The starting design was a 70-residue minibinder that lay with its second strand paired against a strand of its target, a bacterial enzyme of the catechol 2,3-dioxygenase-like lactoylglutathione lyase family. All structures and outcomes described here came from computed models of the complex, and none was measured.

Target sequence: MILDHVSIGVSDLARGRAFYDSVLATLGYARVYDVDIPGQGLVSHGYGAAPEKPEFWIGAYGRLDAALNREGATHLAFVAKCRKDVDAFHAAALQHGGRDNGKPGLRPEYHPTYYGAFAFDPDGNKIEACCHHPE

Starting design: GNDPNVIILYNVVAEIVLPNGDTGFIRQLVGVADDEPDKRARVIRIVQKALPPGWRIESVVMRELARRPR

Predicted starting complex, target first:
Amino acid sequence: MILDHVSIGVSDLARGRAFYDSVLATLGYARVYDVDIPGQGLVSHGYGAAPEKPEFWIGAYGRLDAALNREGATHLAFVAKCRKDVDAFHAAALQHGGRDNGKPGLRPEYHPTYYGAFAFDPDGNKIEACCHHPE
Amino acid sequence: GNDPNVIILYNVVAEIVLPNGDTGFIRQLVGVADDEPDKRARVIRIVQKALPPGWRIESVVMRELARRPR
């Protein structure tokens, strides 16, 4: 993997935390690191598959940062271990204040076994979960 | 315990003081082998290693969440 980590902005950190805690848990990822040092502008949550390596972060960067992330030109695809987890990811996103952007299903235009689902988080950040395995 | 094949997962909250006097908190999940002789000292070293130079741990609270095979 060529990315050490990714960080995105949310307009309401508690709301973003509630969303990503639930949605990323469906893929087996947990909130493994919290930083709350407001004098340094470091107020954020880190998610990962293992305690030692948060690979996805959210932070409250203000209203302007959230607006810039709503353009839809960039999206993040999270690794899913199986198709069932892609389905659960999408359902959790819709349950926790996200919006549908592509129901779980095969994407044969990408390759024959690609199975993906797409959503927007509550701030309009585009996210995806995908599985490359037949099951 | 004293089982080298078991990892204890702790939820660790550290109060941090920076050189300029700013304060805050870091919460971190930390895994420690069950056969570690001084688990608290190990946790403090792990937290401290992740901090920039000059940042100081004022206090640490740790709670066991789970145990798992190594």

Backbone hydrogen bonds joined binder F25, R27 and L29 to target D36, D34 and V32, respectively. Binder R27 also formed a salt bridge with target D34, and the intervening I26 and Q28 rested on target Y33. At one end of the paired strands, binder L18 and W55 lay against target I37, while binder L18 and D22 met Q40 in a target helix. At the other end, binder L9 and L29 touched P51 in a target loop.

The first design combined E36D, in a binder loop, with V61T, in the third strand, and ranked about the same as the start. Neither position made a steady contact with the target before or after, and both replacements changed side-chain size only modestly. They were not kept.

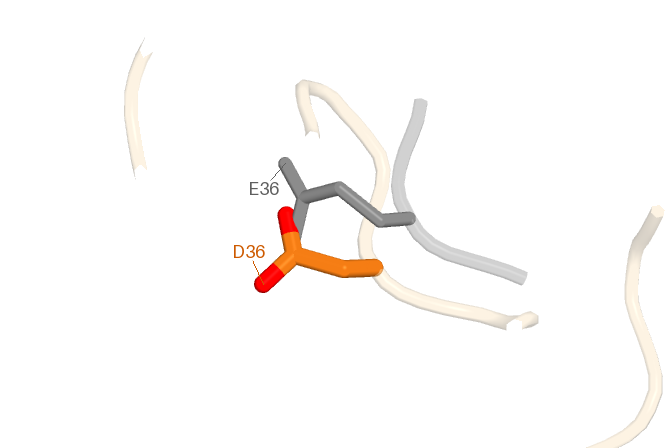
Binder replacement E36D, with no target residue near enough to draw; close-ups show the old side chain in gray, the new one in orange and target residues in blue. Only one of the repeated predictions is pictured each time, with dashes for its possible hydrogen bonds; the discussion ignores those that don't recur across predictions.

The replacement F25R, in the second strand, ranked better and gave the best design so far. Arginine made the same backbone hydrogen bond to target D36 as phenylalanine had, and A50 in the binder's helix gained a contact with target Y33. A positive side chain may suit the acidic surroundings of D36 better than an aromatic ring, but no salt bridge appeared, so this remained an inference.

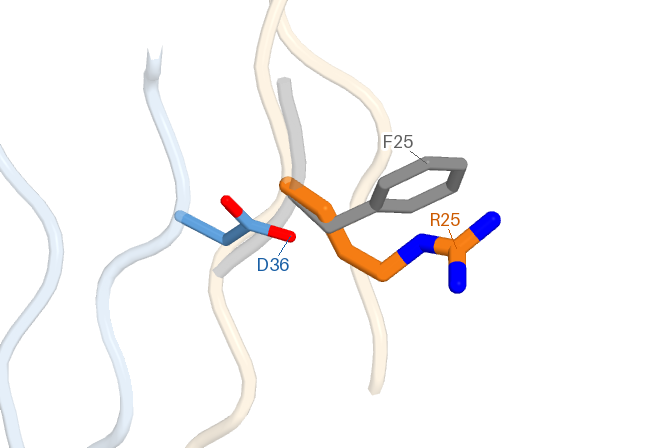
Binder replacement F25R beside target D36.

With L29S and V30N together, the next design ranked far worse, and both were dropped. Binder L29 had paired with target V32 and covered it with a nonpolar side chain, whereas V30 had only grazed target P51 and E52. The variant could not be placed on the target with confidence. Two polar residues may have weakened this end of the pairing strand, but their effects could not be separated.

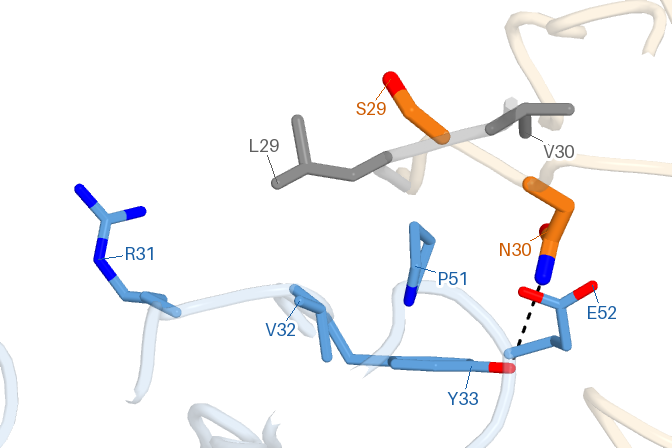
Binder replacements L29S and V30N with target R31, V32, Y33, P51 and E52.

V30E, made alone, was predicted to bind far more weakly than the best design so far. No reliable binding arrangement emerged, a result that valine's marginal contacts did not explain. Its branched side chain may have supported the binder's strand, and glutamate may also have been repelled by target E52. Valine stayed.

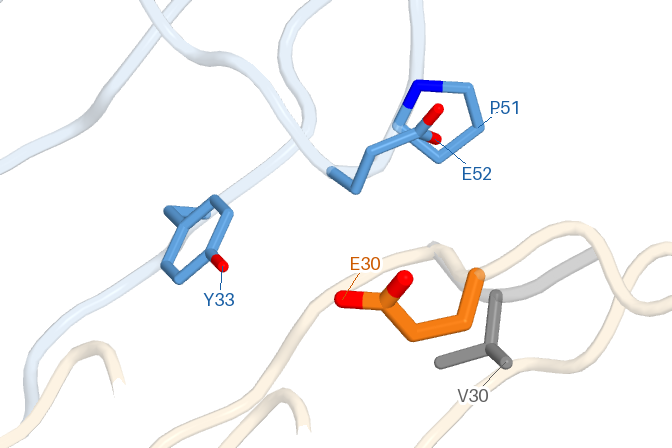
Binder replacement V30E with target Y33, P51 and E52.

In the first strand, L18Y ranked far worse and was rejected. Leucine had fitted against target I37 and Q40, and with tyrosine the position of the binder became uncertain. The site probably favored a compact aliphatic group and could not accommodate a larger ring with a polar tip.

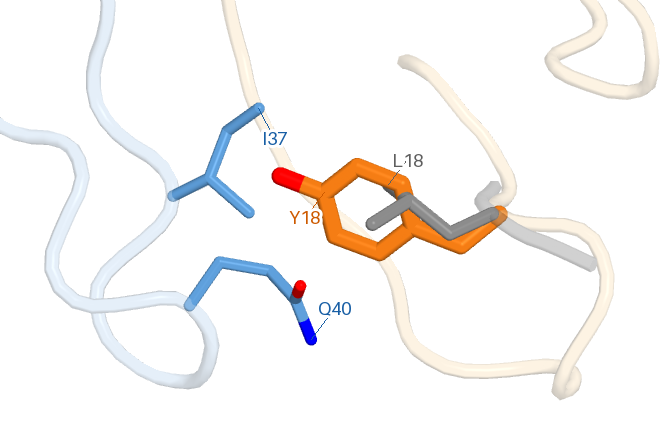
Binder replacement L18Y, laid onto the earlier design's pose, with target I37 and Q40.

The design carrying G24F also ranked far worse. Glycine, in the second strand, had lain just within reach of target D36 and I37, and the phenylalanine variant gave no dependable model of the complex. A glycine can matter because it takes up so little room or permits an unusual backbone shape, and either could have applied here. It was retained.

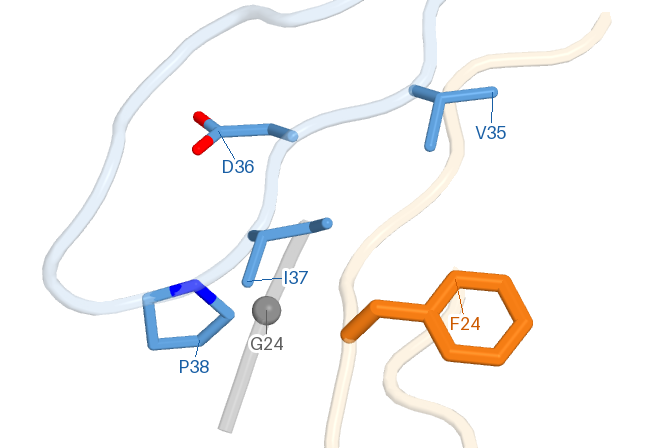
Binder replacement G24F with target V35, D36, I37 and P38.

R27A, in the middle of the pairing strand, led to far weaker predicted binding and was not kept. Arginine had lain against target D34, formed a salt bridge with it and hydrogen bonded to the backbone of target R31, despite that residue's like charge. Alanine could in principle still pair through its backbone, yet the variant found no convincing placement. This suggested that the strand pairing needed help from the side chain.

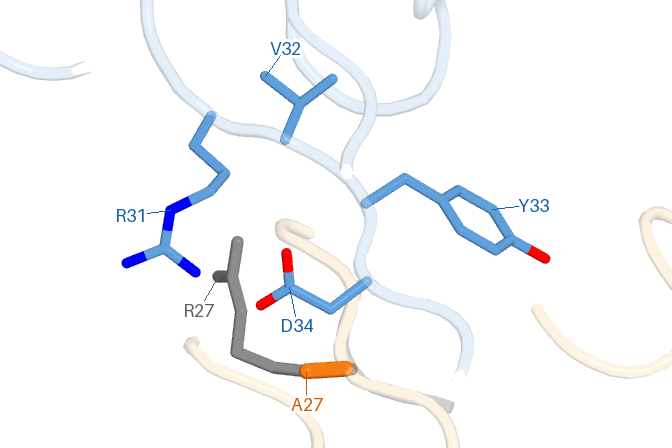
Binder replacement R27A, laid onto the earlier design's pose, with target R31, V32, Y33 and D34.

Farther along the second strand, G31V left the ranking essentially unchanged. Where glycine had only brushed target P51 and E52, valine rested on P51 and made a backbone hydrogen bond to E52. The added contacts thus brought no predicted benefit, and the replacement was not carried forward.

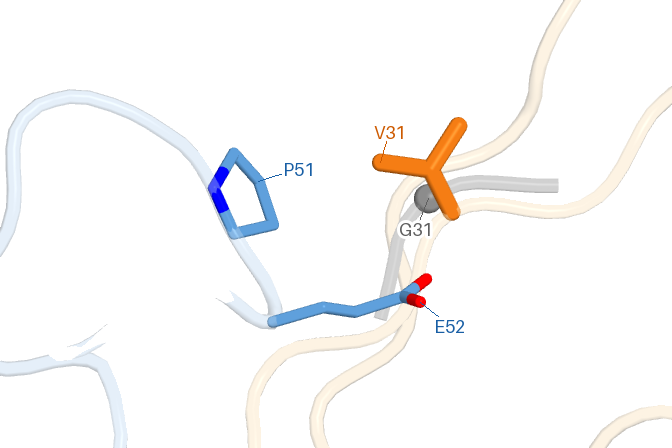
Binder replacement G31V with target P51 and E52.

A design with V12A in the first strand and N20D in the following loop was predicted to bind more tightly, and it became the best design so far. Position 12 had no steady target contact with either residue. At position 20, asparagine had scarcely reached target Q40, whereas aspartate formed a hydrogen bond with it. A carboxylate is a good acceptor for a glutamine amide, which made this a plausible source of the gain, but neither replacement was tested alone. Both were kept alongside F25R.

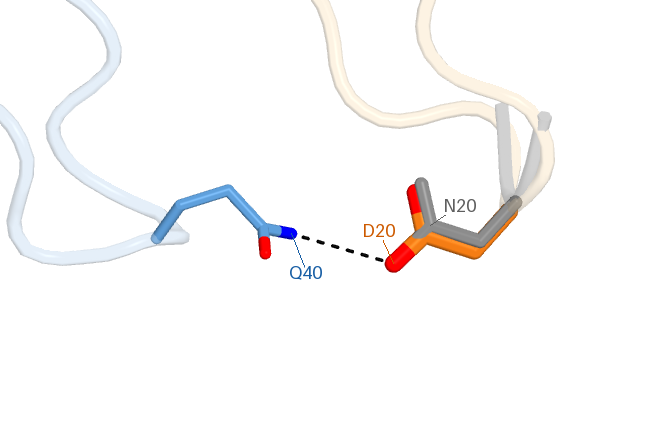
Binder replacement N20D beside target Q40.

L29R ranked worse than this new best design and was set aside. Arginine preserved leucine's backbone pairing with target V32 and its contacts with V32 and P51, but lost a backbone hydrogen bond that leucine made to target E52 in this model. Placing a charged group beside valine and proline, both nonpolar, was probably also unfavorable.

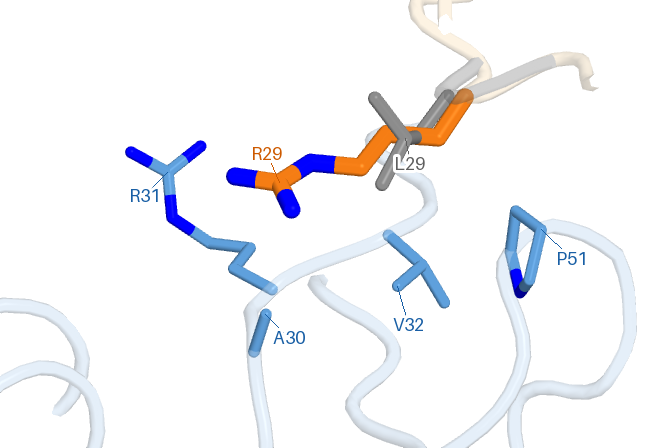
Binder replacement L29R with target A30, R31, V32 and P51.

Shortening a side chain of the pairing strand, I26V, produced a design that ranked better and was carried forward as the best so far. Isoleucine had touched target Y33 and V35, while valine touched only Y33. The loss of a contact did not by itself explain the gain. Valine keeps the branching that favors a strand, and its smaller size may have let the two strands settle together more easily.

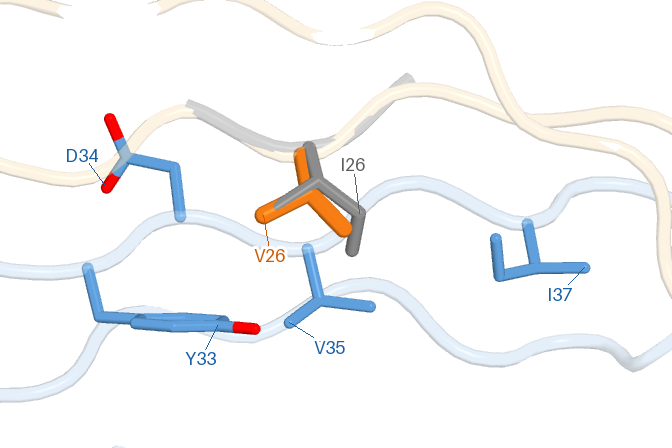
Binder replacement I26V with target Y33, D34, V35 and I37.

The L29D design was predicted to bind more weakly, so leucine remained. Aspartate still paired with and lay against target V32, and it also reached P51. Elsewhere, binder G31 and I46 gained contacts with target E52, while binder R68 lost a hydrogen bond to the backbone of target A50. Since both a positive and a negative residue had ranked worse at position 29, a preference for a nonpolar side chain was the simplest interpretation.

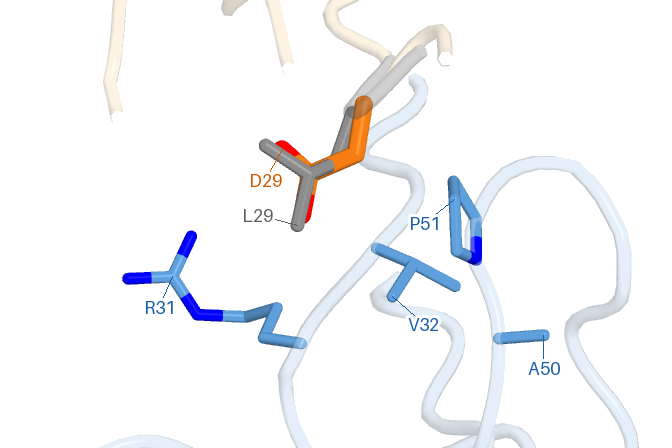
Binder replacement L29D with target R31, V32, A50 and P51.

L18K ranked far worse and was discarded. Lysine gave up leucine's close fit against target I37 and Q40, retaining only a glancing contact with Q40. The hydrogen bonds from binder D20 to target Q40 and from binder R68 to target A50 disappeared, as did the contact of binder L9 with target P51. New contacts of binder L29 with P51 and binder I46 with E52 did not compensate. Taken with L18Y, the result suggested that position 18 needed both the shape and the hydrophobic character of leucine.

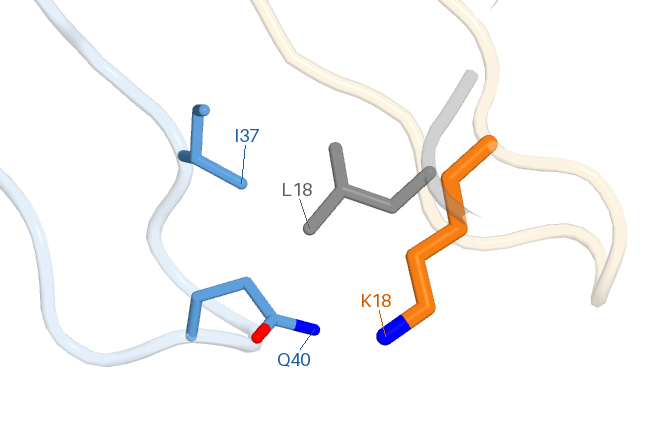
Binder replacement L18K with target I37 and Q40.

The pair V26I and A33P, both in the second strand, ranked worse and was not adopted. Isoleucine regained its contact with target V35, and position 33 had no steady target contact as either alanine or proline. Binder L29 and G31 gained contacts around target P51 and E52, while binder L9 and R68 lost theirs with target P51 and A50. The decline agreed with the earlier advantage of valine at position 26, although proline, which lacks a backbone amide hydrogen and often disturbs strands, may have contributed.

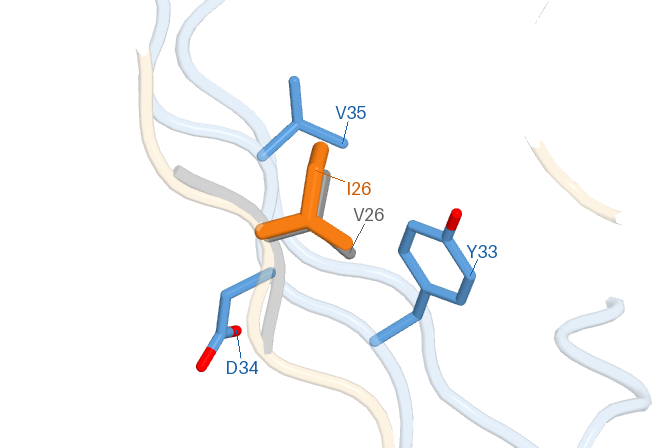
Binder replacement V26I with target Y33, D34 and V35.

With R27V, predicted binding was far weaker, and arginine was again retained. No trustworthy arrangement of the complex was obtained. Valine suits a strand well but, like alanine, cannot supply a salt bridge to target D34 or a side-chain hydrogen bond to the backbone of target R31. Both variants therefore pointed to a need for arginine's reach and polar end.

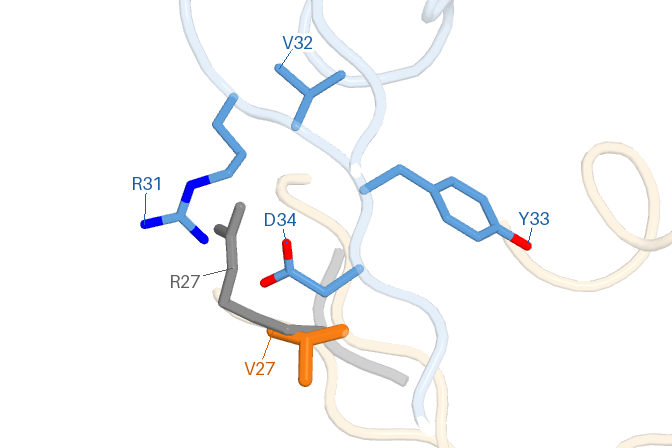
Binder replacement R27V with target R31, V32, Y33 and D34.

D22S, early in the second strand, ranked level with the best design so far and was not kept. Serine hydrogen bonded to target Q40 as aspartate had, and binder W55 picked up a contact with target L42. A small polar group apparently sufficed here, with or without a charge.

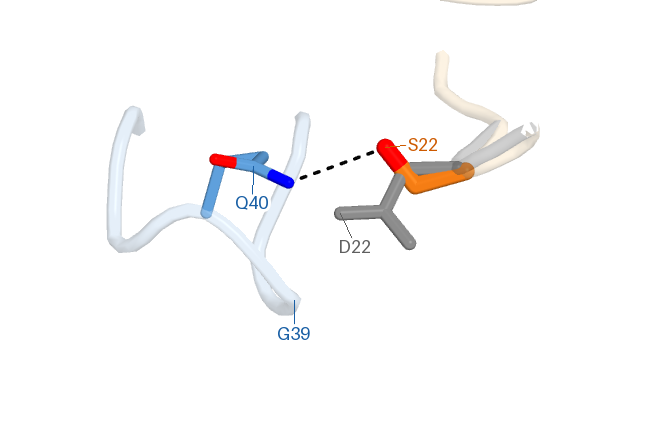
Binder replacement D22S with target G39 and Q40.

In the adjacent loop, D20T made no appreciable difference to the ranking, and aspartate stayed. Threonine lost the hydrogen bond to target Q40 and only skimmed that residue, while binder D22 gained a contact with target G39. The bond from position 20 thus seemed dispensable, a reason for caution in crediting it with the earlier gain from V12A and N20D.

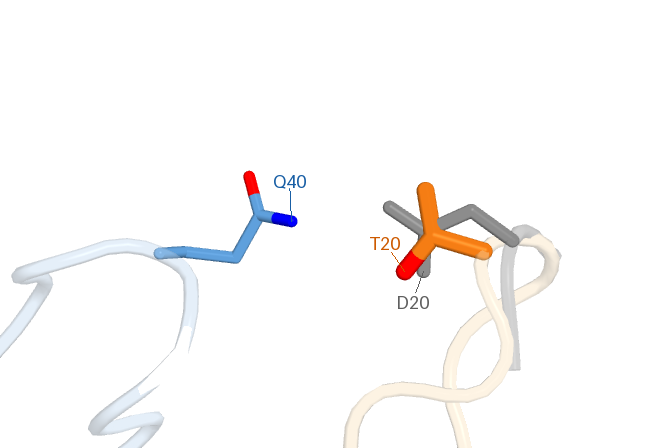
Binder replacement D20T beside target Q40.

The best design overall carried V12A, N20D, F25R and I26V. It ranked far better than the start, and its interface was predicted with confidence.

Final design: GNDPNVIILYNAVAEIVLPDGDTGRVRQLVGVADDEPDKRARVIRIVQKALPPGWRIESVVMRELARRPR

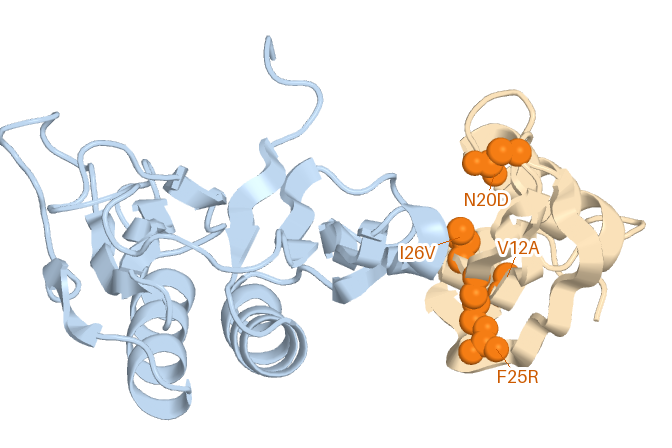
The whole final complex, with the target in pale blue, the binder in pale orange and the side chains that differ from the start as orange spheres.

Against this target, the predictions favored a binder strand whose positions 25, 27 and 29 paired with target D36, D34 and V32. The side chains that appeared to carry the interface were binder R27, bridging to target D34, binder L18, against target I37 and Q40, and binder L29, on target V32. Within the binder, arginine was preferred to phenylalanine at position 25, and valine to isoleucine at position 26, facing target Y33. Small polar residues suited positions 20 and 22 near target Q40, with some freedom of choice. The predictions disfavored short nonpolar residues at binder position 27, a charge at 29, tyrosine or lysine at 18, a bulky ring in place of G24, and an acidic residue in place of V30. Additional contacts around target P51 and E52 were not enough to improve predicted binding.